The site on acylphosphatase considered here poses a mixed chemical problem. It is built largely from loops, with aromatic rings, polar side chains, exposed backbone and a charged arginine all on one surface. A binder has to cover the nonpolar parts while compensating the polar groups for any water it displaces.

Target sequence: MGSKNKKLVRAHIRIYGLVQGVFFRSTMRDMAYRLGVTGWVRNLPDGSVEAVIEGPEDKVRELINWAHEGPPLARVERVEVEWEEYKGEFKDFRIRYDWW

Starting design, an 81-residue minibinder: SLVDEFIKLFEKNPQDEKRLEKIYKSMSEKEKEELLKKILKSPNLKEAWVMLNLVEDFDPKFAFKYSDEILEWYKYFKKNQ

All structures and effects described here came from computation, not from experiment.

The starting binder relied mainly on helices 4 and 5. Helix 4 faced the target's Arg25, Asn43, Tyr97 and Trp99, while helix 5 ran past its Leu18, Gln20, Gly21 and Phe23. Each candidate was made by editing the baseline, meaning the best binder up to that point, and was compared with it.

## Candidate 1: Asn53 to Thr

Changing Asn53 to Thr in helix 4 left the ranking about the same. Asparagine had hydrogen-bonded to the target's Arg25 and Asn43 and rested against Asn43 and Trp99. Threonine kept the bond to Asn43 and the contact with Trp99, so a small polar residue seemed adequate even without the Arg25 bond. The edit was not kept.

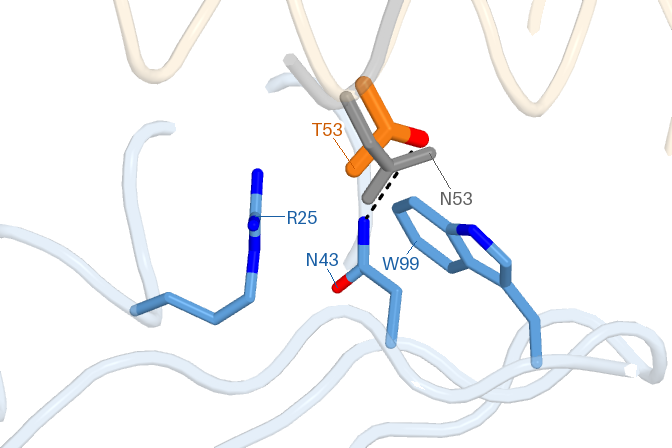
Asn53 to Thr, with the old side chain in gray, the new one in orange, and target Arg25, Asn43 and Trp99 in blue. These views use one predicted model apiece and draw its polar contacts as dashes; the text follows the consensus of the predictions, so the two can differ.

## Candidate 2: Ser67 to Glu

Ser67 to Glu, in helix 5, was computed to be neutral and was set aside. Serine had made no lasting contact, and glutamate only grazed the target's Phe23 and Leu73. A carboxylate has little to offer these nonpolar side chains, which may be why the extra reach gained nothing.

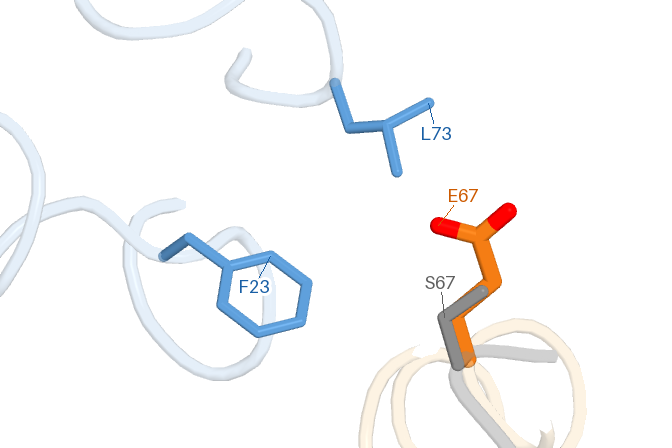
Ser67 to Glu, with target Phe23 and Leu73.

## Candidate 3: Leu71 to Phe, Lys78 to Leu

Two helix 5 edits, Leu71 to Phe and Lys78 to Leu, together came out level with the baseline. Phenylalanine kept leucine's contact with target Leu18 and added Val22. At position 78, a hydrogen bond to the backbone of target Gly17 gave way to faint contact with Asp46 and Gly47, and binder Lys75 also left target Leu18. Gains and losses may have cancelled. Neither edit was retained.

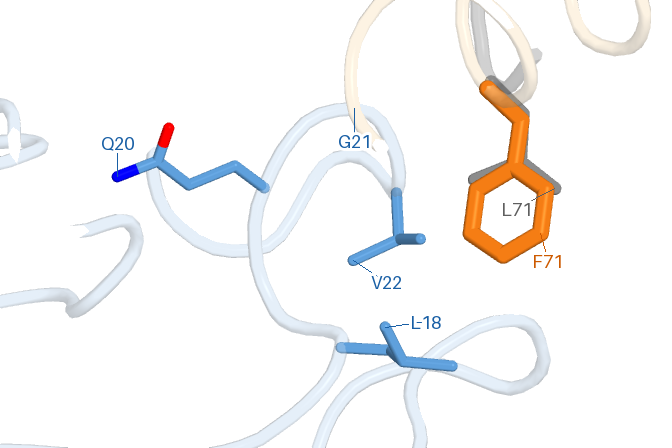
Leu71 to Phe, beside target Leu18, Gln20, Gly21 and Val22.

## Candidate 4: Asn44 to Asp

The loop edit Asn44 to Asp made no appreciable difference to the prediction. Neither residue engaged the target consistently, so the new negative charge had no evident partner. The baseline stood.

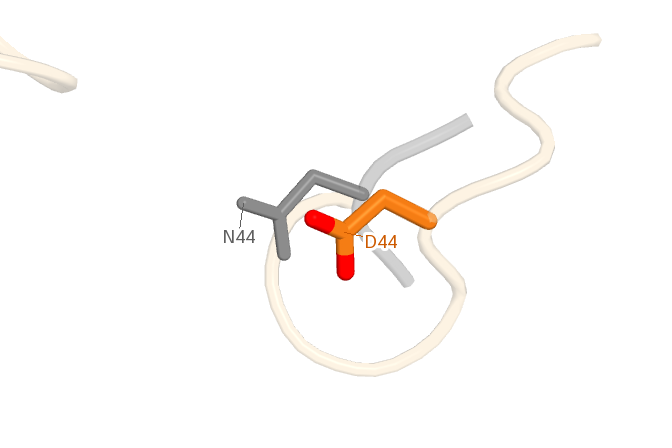
Asn44 to Asp, with no target residue near enough to show.

## Candidate 5: Leu71 to Glu

With Leu71 changed to Glu in helix 5, the design ranked lower and was dropped. Leucine had lain against target Leu18, whereas the edited binder could not be placed reliably. Its contacts were therefore unknown, but a plausible cost was pulling a charged group out of water beside a nonpolar side chain.

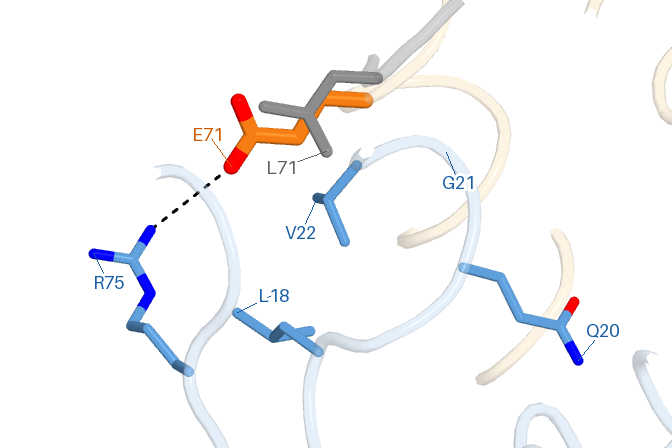
Leu71 to Glu, with target Leu18, Gln20, Gly21, Val22 and Arg75.

## Candidate 6: Leu36 to Phe, Trp49 to Phe

Leu36 to Phe in helix 3, combined with Trp49 to Phe in helix 4, was expected to leave affinity unchanged. Position 36 stayed out of the interface. Phe49 still covered the target's Asn43, Leu44 and Pro45, but the smaller ring lost Trp99 and, lacking the indole NH, the hydrogen bond to Gln20. Binder Asn53 and Leu54 also parted from target Trp99. The retained packing was probably the main job of position 49. The baseline kept its original residues.

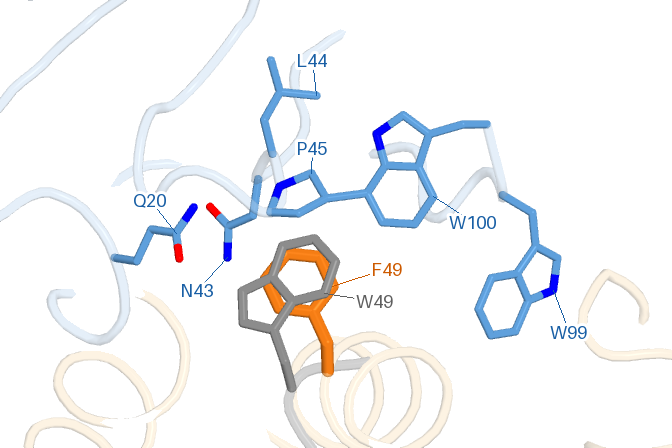
Trp49 to Phe, among target Gln20, Asn43, Leu44, Pro45, Trp99 and Trp100.

## Candidate 7: Phe64 to Leu

Phe64 to Leu, in helix 5, ranked alongside the baseline and was not adopted. Both side chains leaned on target Phe23, suggesting that this contact needed nonpolar surface more than a second ring. Elsewhere, binder Asn53 lost its bond to target Arg25, and binder Lys78 traded its backbone hydrogen bond for a salt bridge with target Glu77.

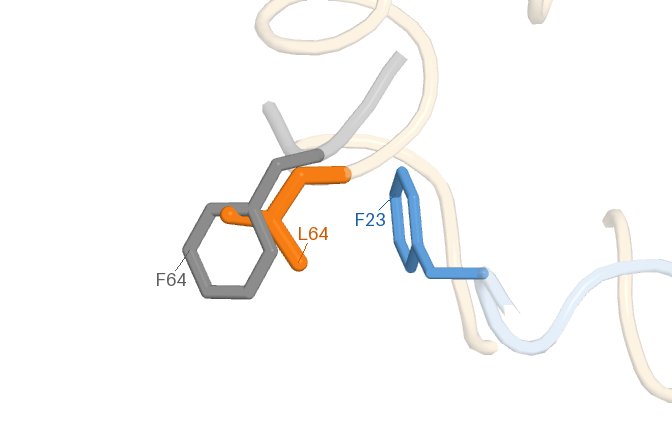
Phe64 to Leu, next to target Phe23.

## Candidate 8: Phe58 to Asp

The prediction was indifferent to Phe58 to Asp in helix 4. Despite the sharp change in chemistry, neither residue held a contact with the target. Small shifts elsewhere, such as binder Val50 reaching target Trp100, brought no net benefit, and Phe58 stayed.

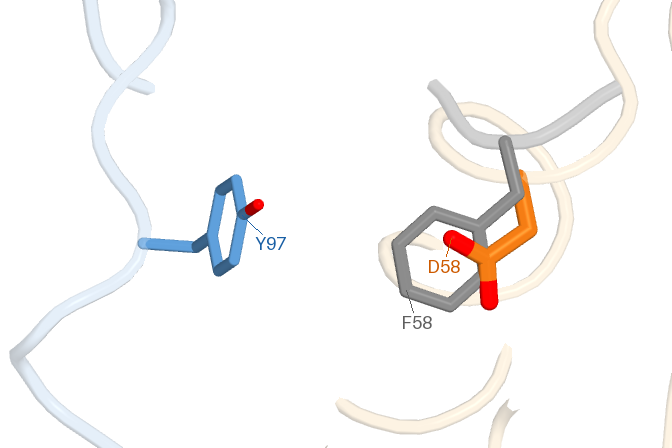
Phe58 to Asp, with target Tyr97.

## Candidate 9: Ser67 to Val

Ser67 to Val in helix 5 was computed to be favorable and entered the baseline. Where serine had made no stable contact, valine brushed the target's Gly21, Phe23 and Leu73, and binder Leu71 shifted from target Leu18 to Gly21. Since glutamate had gained nothing here, a compact nonpolar group probably suited the patch better, although such light contacts explain the result only partly.

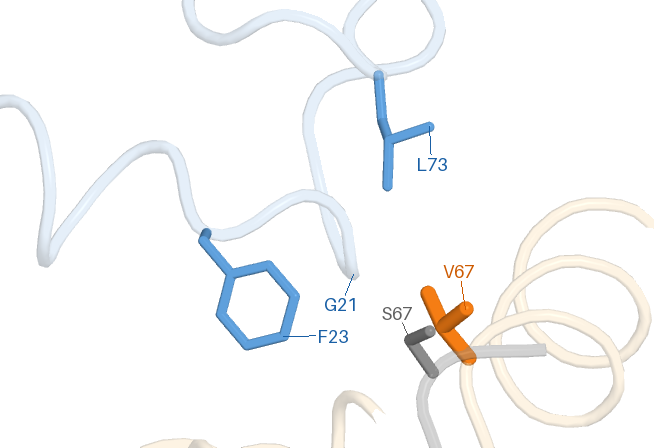
Ser67 to Val, with target Gly21, Phe23 and Leu73.

## Candidate 10: Asn53 to Trp, Ala63 to Leu

Pairing Asn53 to Trp in helix 4 with Ala63 to Leu in helix 5 put the design far behind in the prediction. Asn53 had linked the target's Arg25 and Asn43, and Ala63 had sat against target Phe23. No dependable arrangement of the complex emerged after the edits. Both added bulk where the proteins already met, so crowding at either position could have been responsible. Both were discarded.

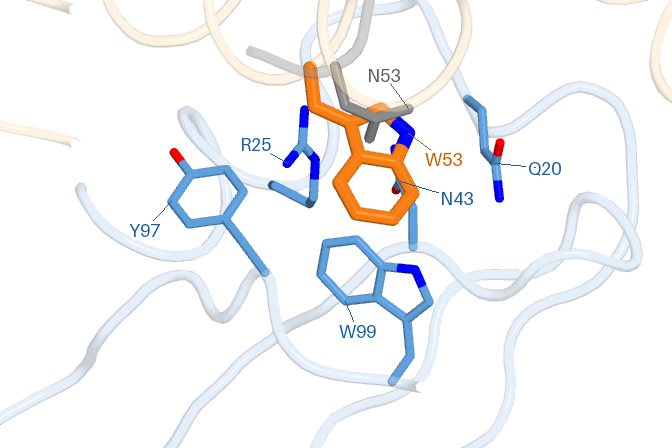
Asn53 to Trp, with target Gln20, Arg25, Asn43, Tyr97 and Trp99.

## Candidate 11: Val50 to Leu, Asn53 to His

Val50 to Leu and Asn53 to His, a turn apart on helix 4, were together expected to reduce affinity greatly. Both original residues had touched target Trp99, and the new binder's position was too uncertain to read contacts from. Histidine can form hydrogen bonds, but its rigid ring may have missed the geometry needed by target Arg25 and Asn43. The larger leucine could also have been at fault. The baseline was unchanged.

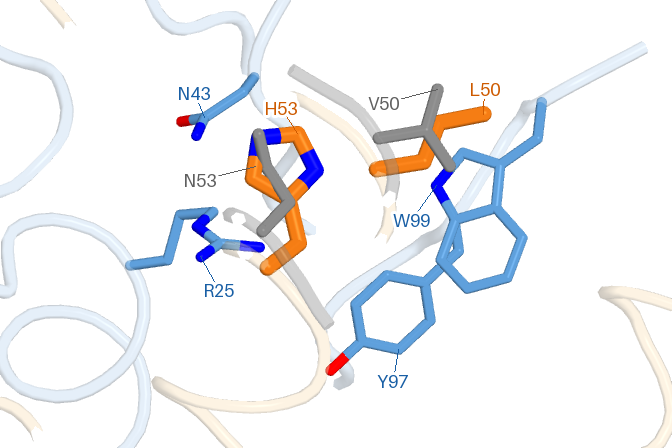
Asn53 to His and Val50 to Leu, near target Arg25, Asn43, Tyr97 and Trp99.

## Candidate 12: Tyr24 to Leu, Asn53 to Gln

The candidate carrying Tyr24 to Leu in helix 2 and Asn53 to Gln in helix 4 ranked far higher and became the baseline. Binder position 24 had no regular target contact before or after. Glutamine preserved the hydrogen bonds to target Arg25 and Asn43 and the packing against Asn43, while exchanging contact with Trp99 for packing against Arg25 and Tyr97.

An extra methylene apparently let the same amide chemistry fit more snugly. That made Gln53 the likelier contributor, but the edits were never separated, and Leu24 could have acted through the binder's fold.

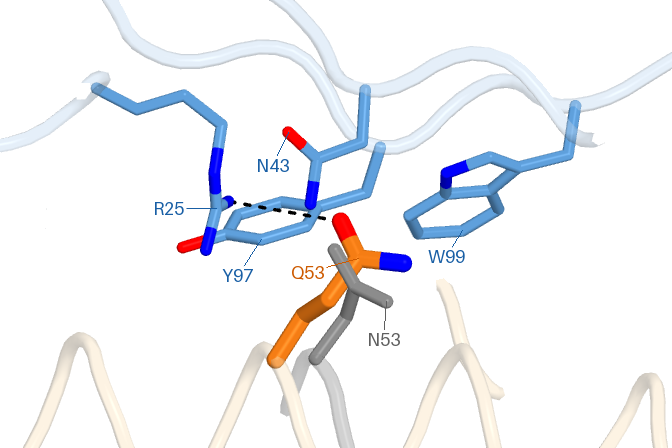
Asn53 to Gln, with target Arg25, Asn43, Tyr97 and Trp99.

## Candidate 13: Leu71 to Gln

Leu71 to Gln, in helix 5, came out ahead in the prediction and was carried forward. Leucine had rested on target Gly21, whereas glutamine only skimmed Gly21, Val22 and Leu73, and binder Pro60 lost touch with target Phe23. These contacts did not explain the gain. A neutral amide may have suited the exposed loop backbone better than leucine or phenylalanine while avoiding glutamate's charge, though the earlier edits were made on a different baseline.

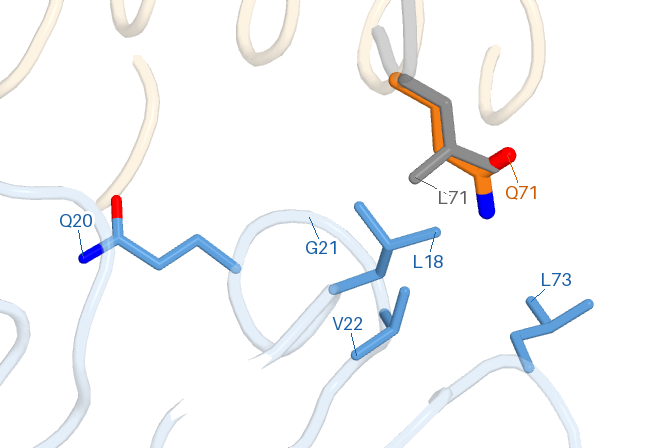
Leu71 to Gln, beside target Leu18, Gln20, Gly21, Val22 and Leu73.

## Candidate 14: Lys41 to Asn, Lys78 to Ala

Together, Lys41 to Asn in helix 3 and Lys78 to Ala in helix 5 were expected to enhance affinity, and both joined the baseline. Position 41 remained outside the interface. Lys78 had by then only a glancing contact with target Gly17 and Asp46, while alanine settled against Asp46.

Binder Gln71 gained a hydrogen bond to the backbone of target Gly21, and binder Glu56 and Pro60 met target Phe23, although the binder's Trp49 and Gln81 lost hydrogen bonds. The short alanine may have let helix 5 seat better, but neither edit could be credited alone.

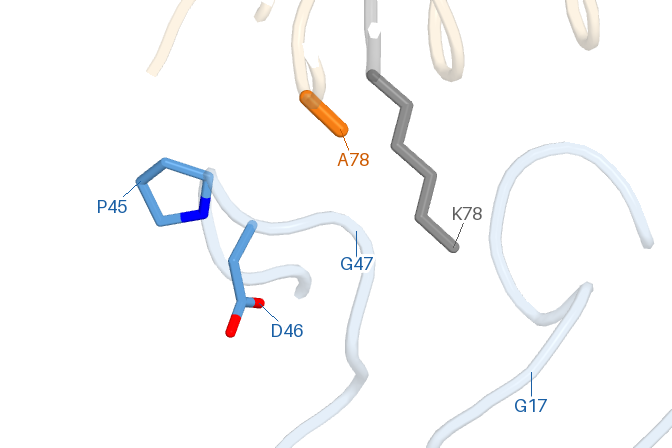
Lys78 to Ala, with target Gly17, Pro45, Asp46 and Gly47.

## Candidate 15: Gln15 to Lys, Glu47 to Ala

The ranking held steady with Gln15 to Lys in a loop and Glu47 to Ala in helix 4. Lysine lay more fully against target Trp100 than glutamine had, and binder Phe10 joined it, while position 47 found no partner. Trp100 ends the target chain and may be too mobile to reward extra packing. Neither edit was kept.

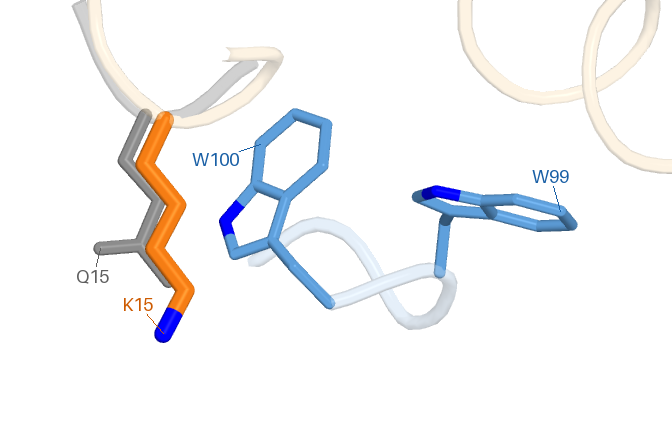
Gln15 to Lys, near target Trp99 and Trp100.

## Candidate 16: Glu47 to Met

Glu47 to Met in helix 4 had essentially no computed effect, leaving the baseline in place. Like glutamate and alanine, methionine formed no persistent contact, so its long nonpolar chain apparently found nothing to cover.

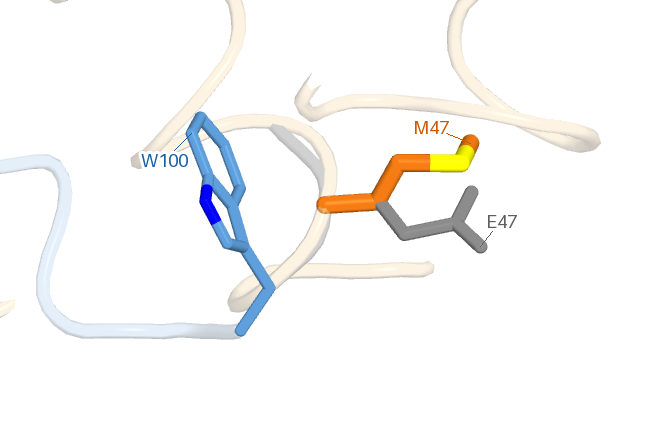
Glu47 to Met, with target Trp100.

## Candidate 17: Glu56 to Val

Glu56 to Val, in helix 4, was computed to be strongly unfavorable and was rejected. Glutamate had both touched target Phe23 and formed a salt bridge with Arg25, and valine kept only the Phe23 contact. Binder Lys46, Gln71 and Ala78 also lost packing, although binder Trp49 regained its bond to target Gln20. This single edit pointed to the charge pair as an anchor that nonpolar contact could not replace.

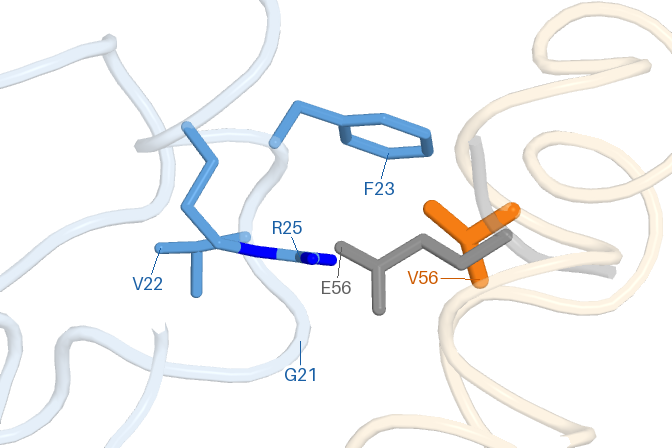
Glu56 to Val, with target Gly21, Val22, Phe23 and Arg25.

## Candidate 18: Gln53 to Tyr

After Gln53 was changed to Tyr in helix 4, the design ranked far lower, so glutamine stayed. It had fitted among the target's Arg25, Asn43 and Tyr97, whereas tyrosine yielded no trustworthy model of the complex. Unlike tryptophan and histidine, this ring was tested alone, strengthening the inference that the space could not accommodate a rigid aromatic group.

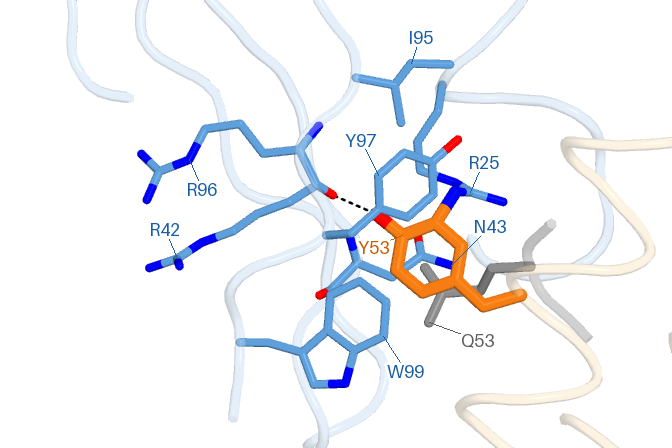
Gln53 to Tyr, among target Arg25, Arg42, Asn43, Ile95, Arg96, Tyr97 and Trp99.

## Candidate 19: Glu56 to Asp, Ala78 to Glu

Glu56 to Asp in helix 4, with Ala78 to Glu in helix 5, came out far behind in the prediction and was not kept. The binder's placement became uncertain, leaving only the old contacts as a guide. Aspartate retains the charge but may have been too short to pair with target Arg25 and touch Phe23. Glutamate at 78 put an acid where alanine had met target Asp46, inviting repulsion. Either or both could have mattered.

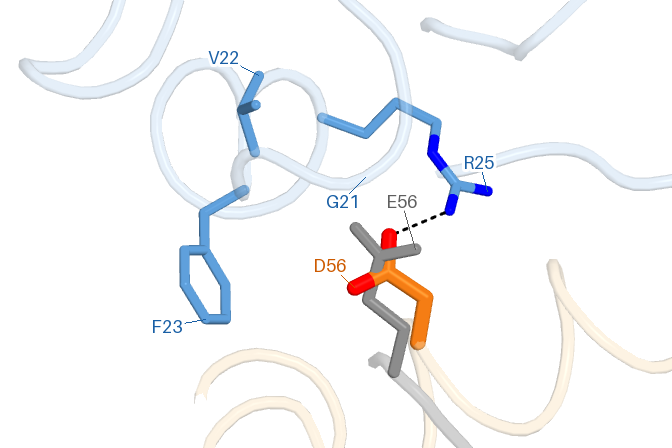
Glu56 to Asp, with target Gly21, Val22, Phe23 and Arg25.

## The resulting design

Candidate 14 was the best overall, ranking far higher than the start with a confidently predicted interface. It carried Tyr24 to Leu, Lys41 to Asn, Asn53 to Gln, Ser67 to Val, Leu71 to Gln and Lys78 to Ala.

Final sequence: SLVDEFIKLFEKNPQDEKRLEKILKSMSEKEKEELLKKILNSPNLKEAWVMLQLVEDFDPKFAFKYVDEIQEWYKYFAKNQ

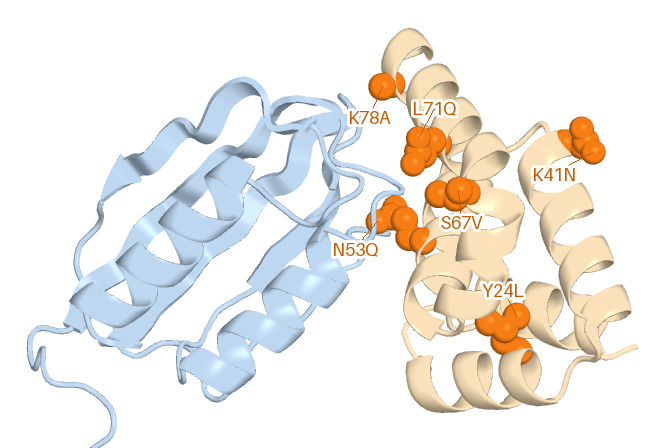
The final complex, with the target in pale blue, the binder in pale orange and side chains that differ from the start as orange spheres.

## What the target wants

The predictions favored a polar center on helix 4, built around target Arg25. Binder Glu56 and Asp57 formed salt bridges with it, although Asp57 was never varied, and binder Gln53 hydrogen-bonded to both Arg25 and Asn43 on the target while lying against its Tyr97.

Around that center, they favored nonpolar cover: an aromatic residue at binder position 49 over target Asn43, Leu44 and Pro45, phenylalanine or leucine at 64 against target Phe23, and a compact valine at 67. Farther along helix 5, the preferred residues were a neutral amide at 71, facing the backbone of target Gly21, and, less certainly, a small alanine at 78 beside target Asp46.

The predictions argued against aromatic rings at binder position 53, replacing the glutamate at 56, and negative charge at 71 or possibly 78. Added bulk at 50 and 63 remained suspect but was never tested alone. Edits at 44, 47 and 58, and further packing against target Trp100, offered no expected gain in affinity.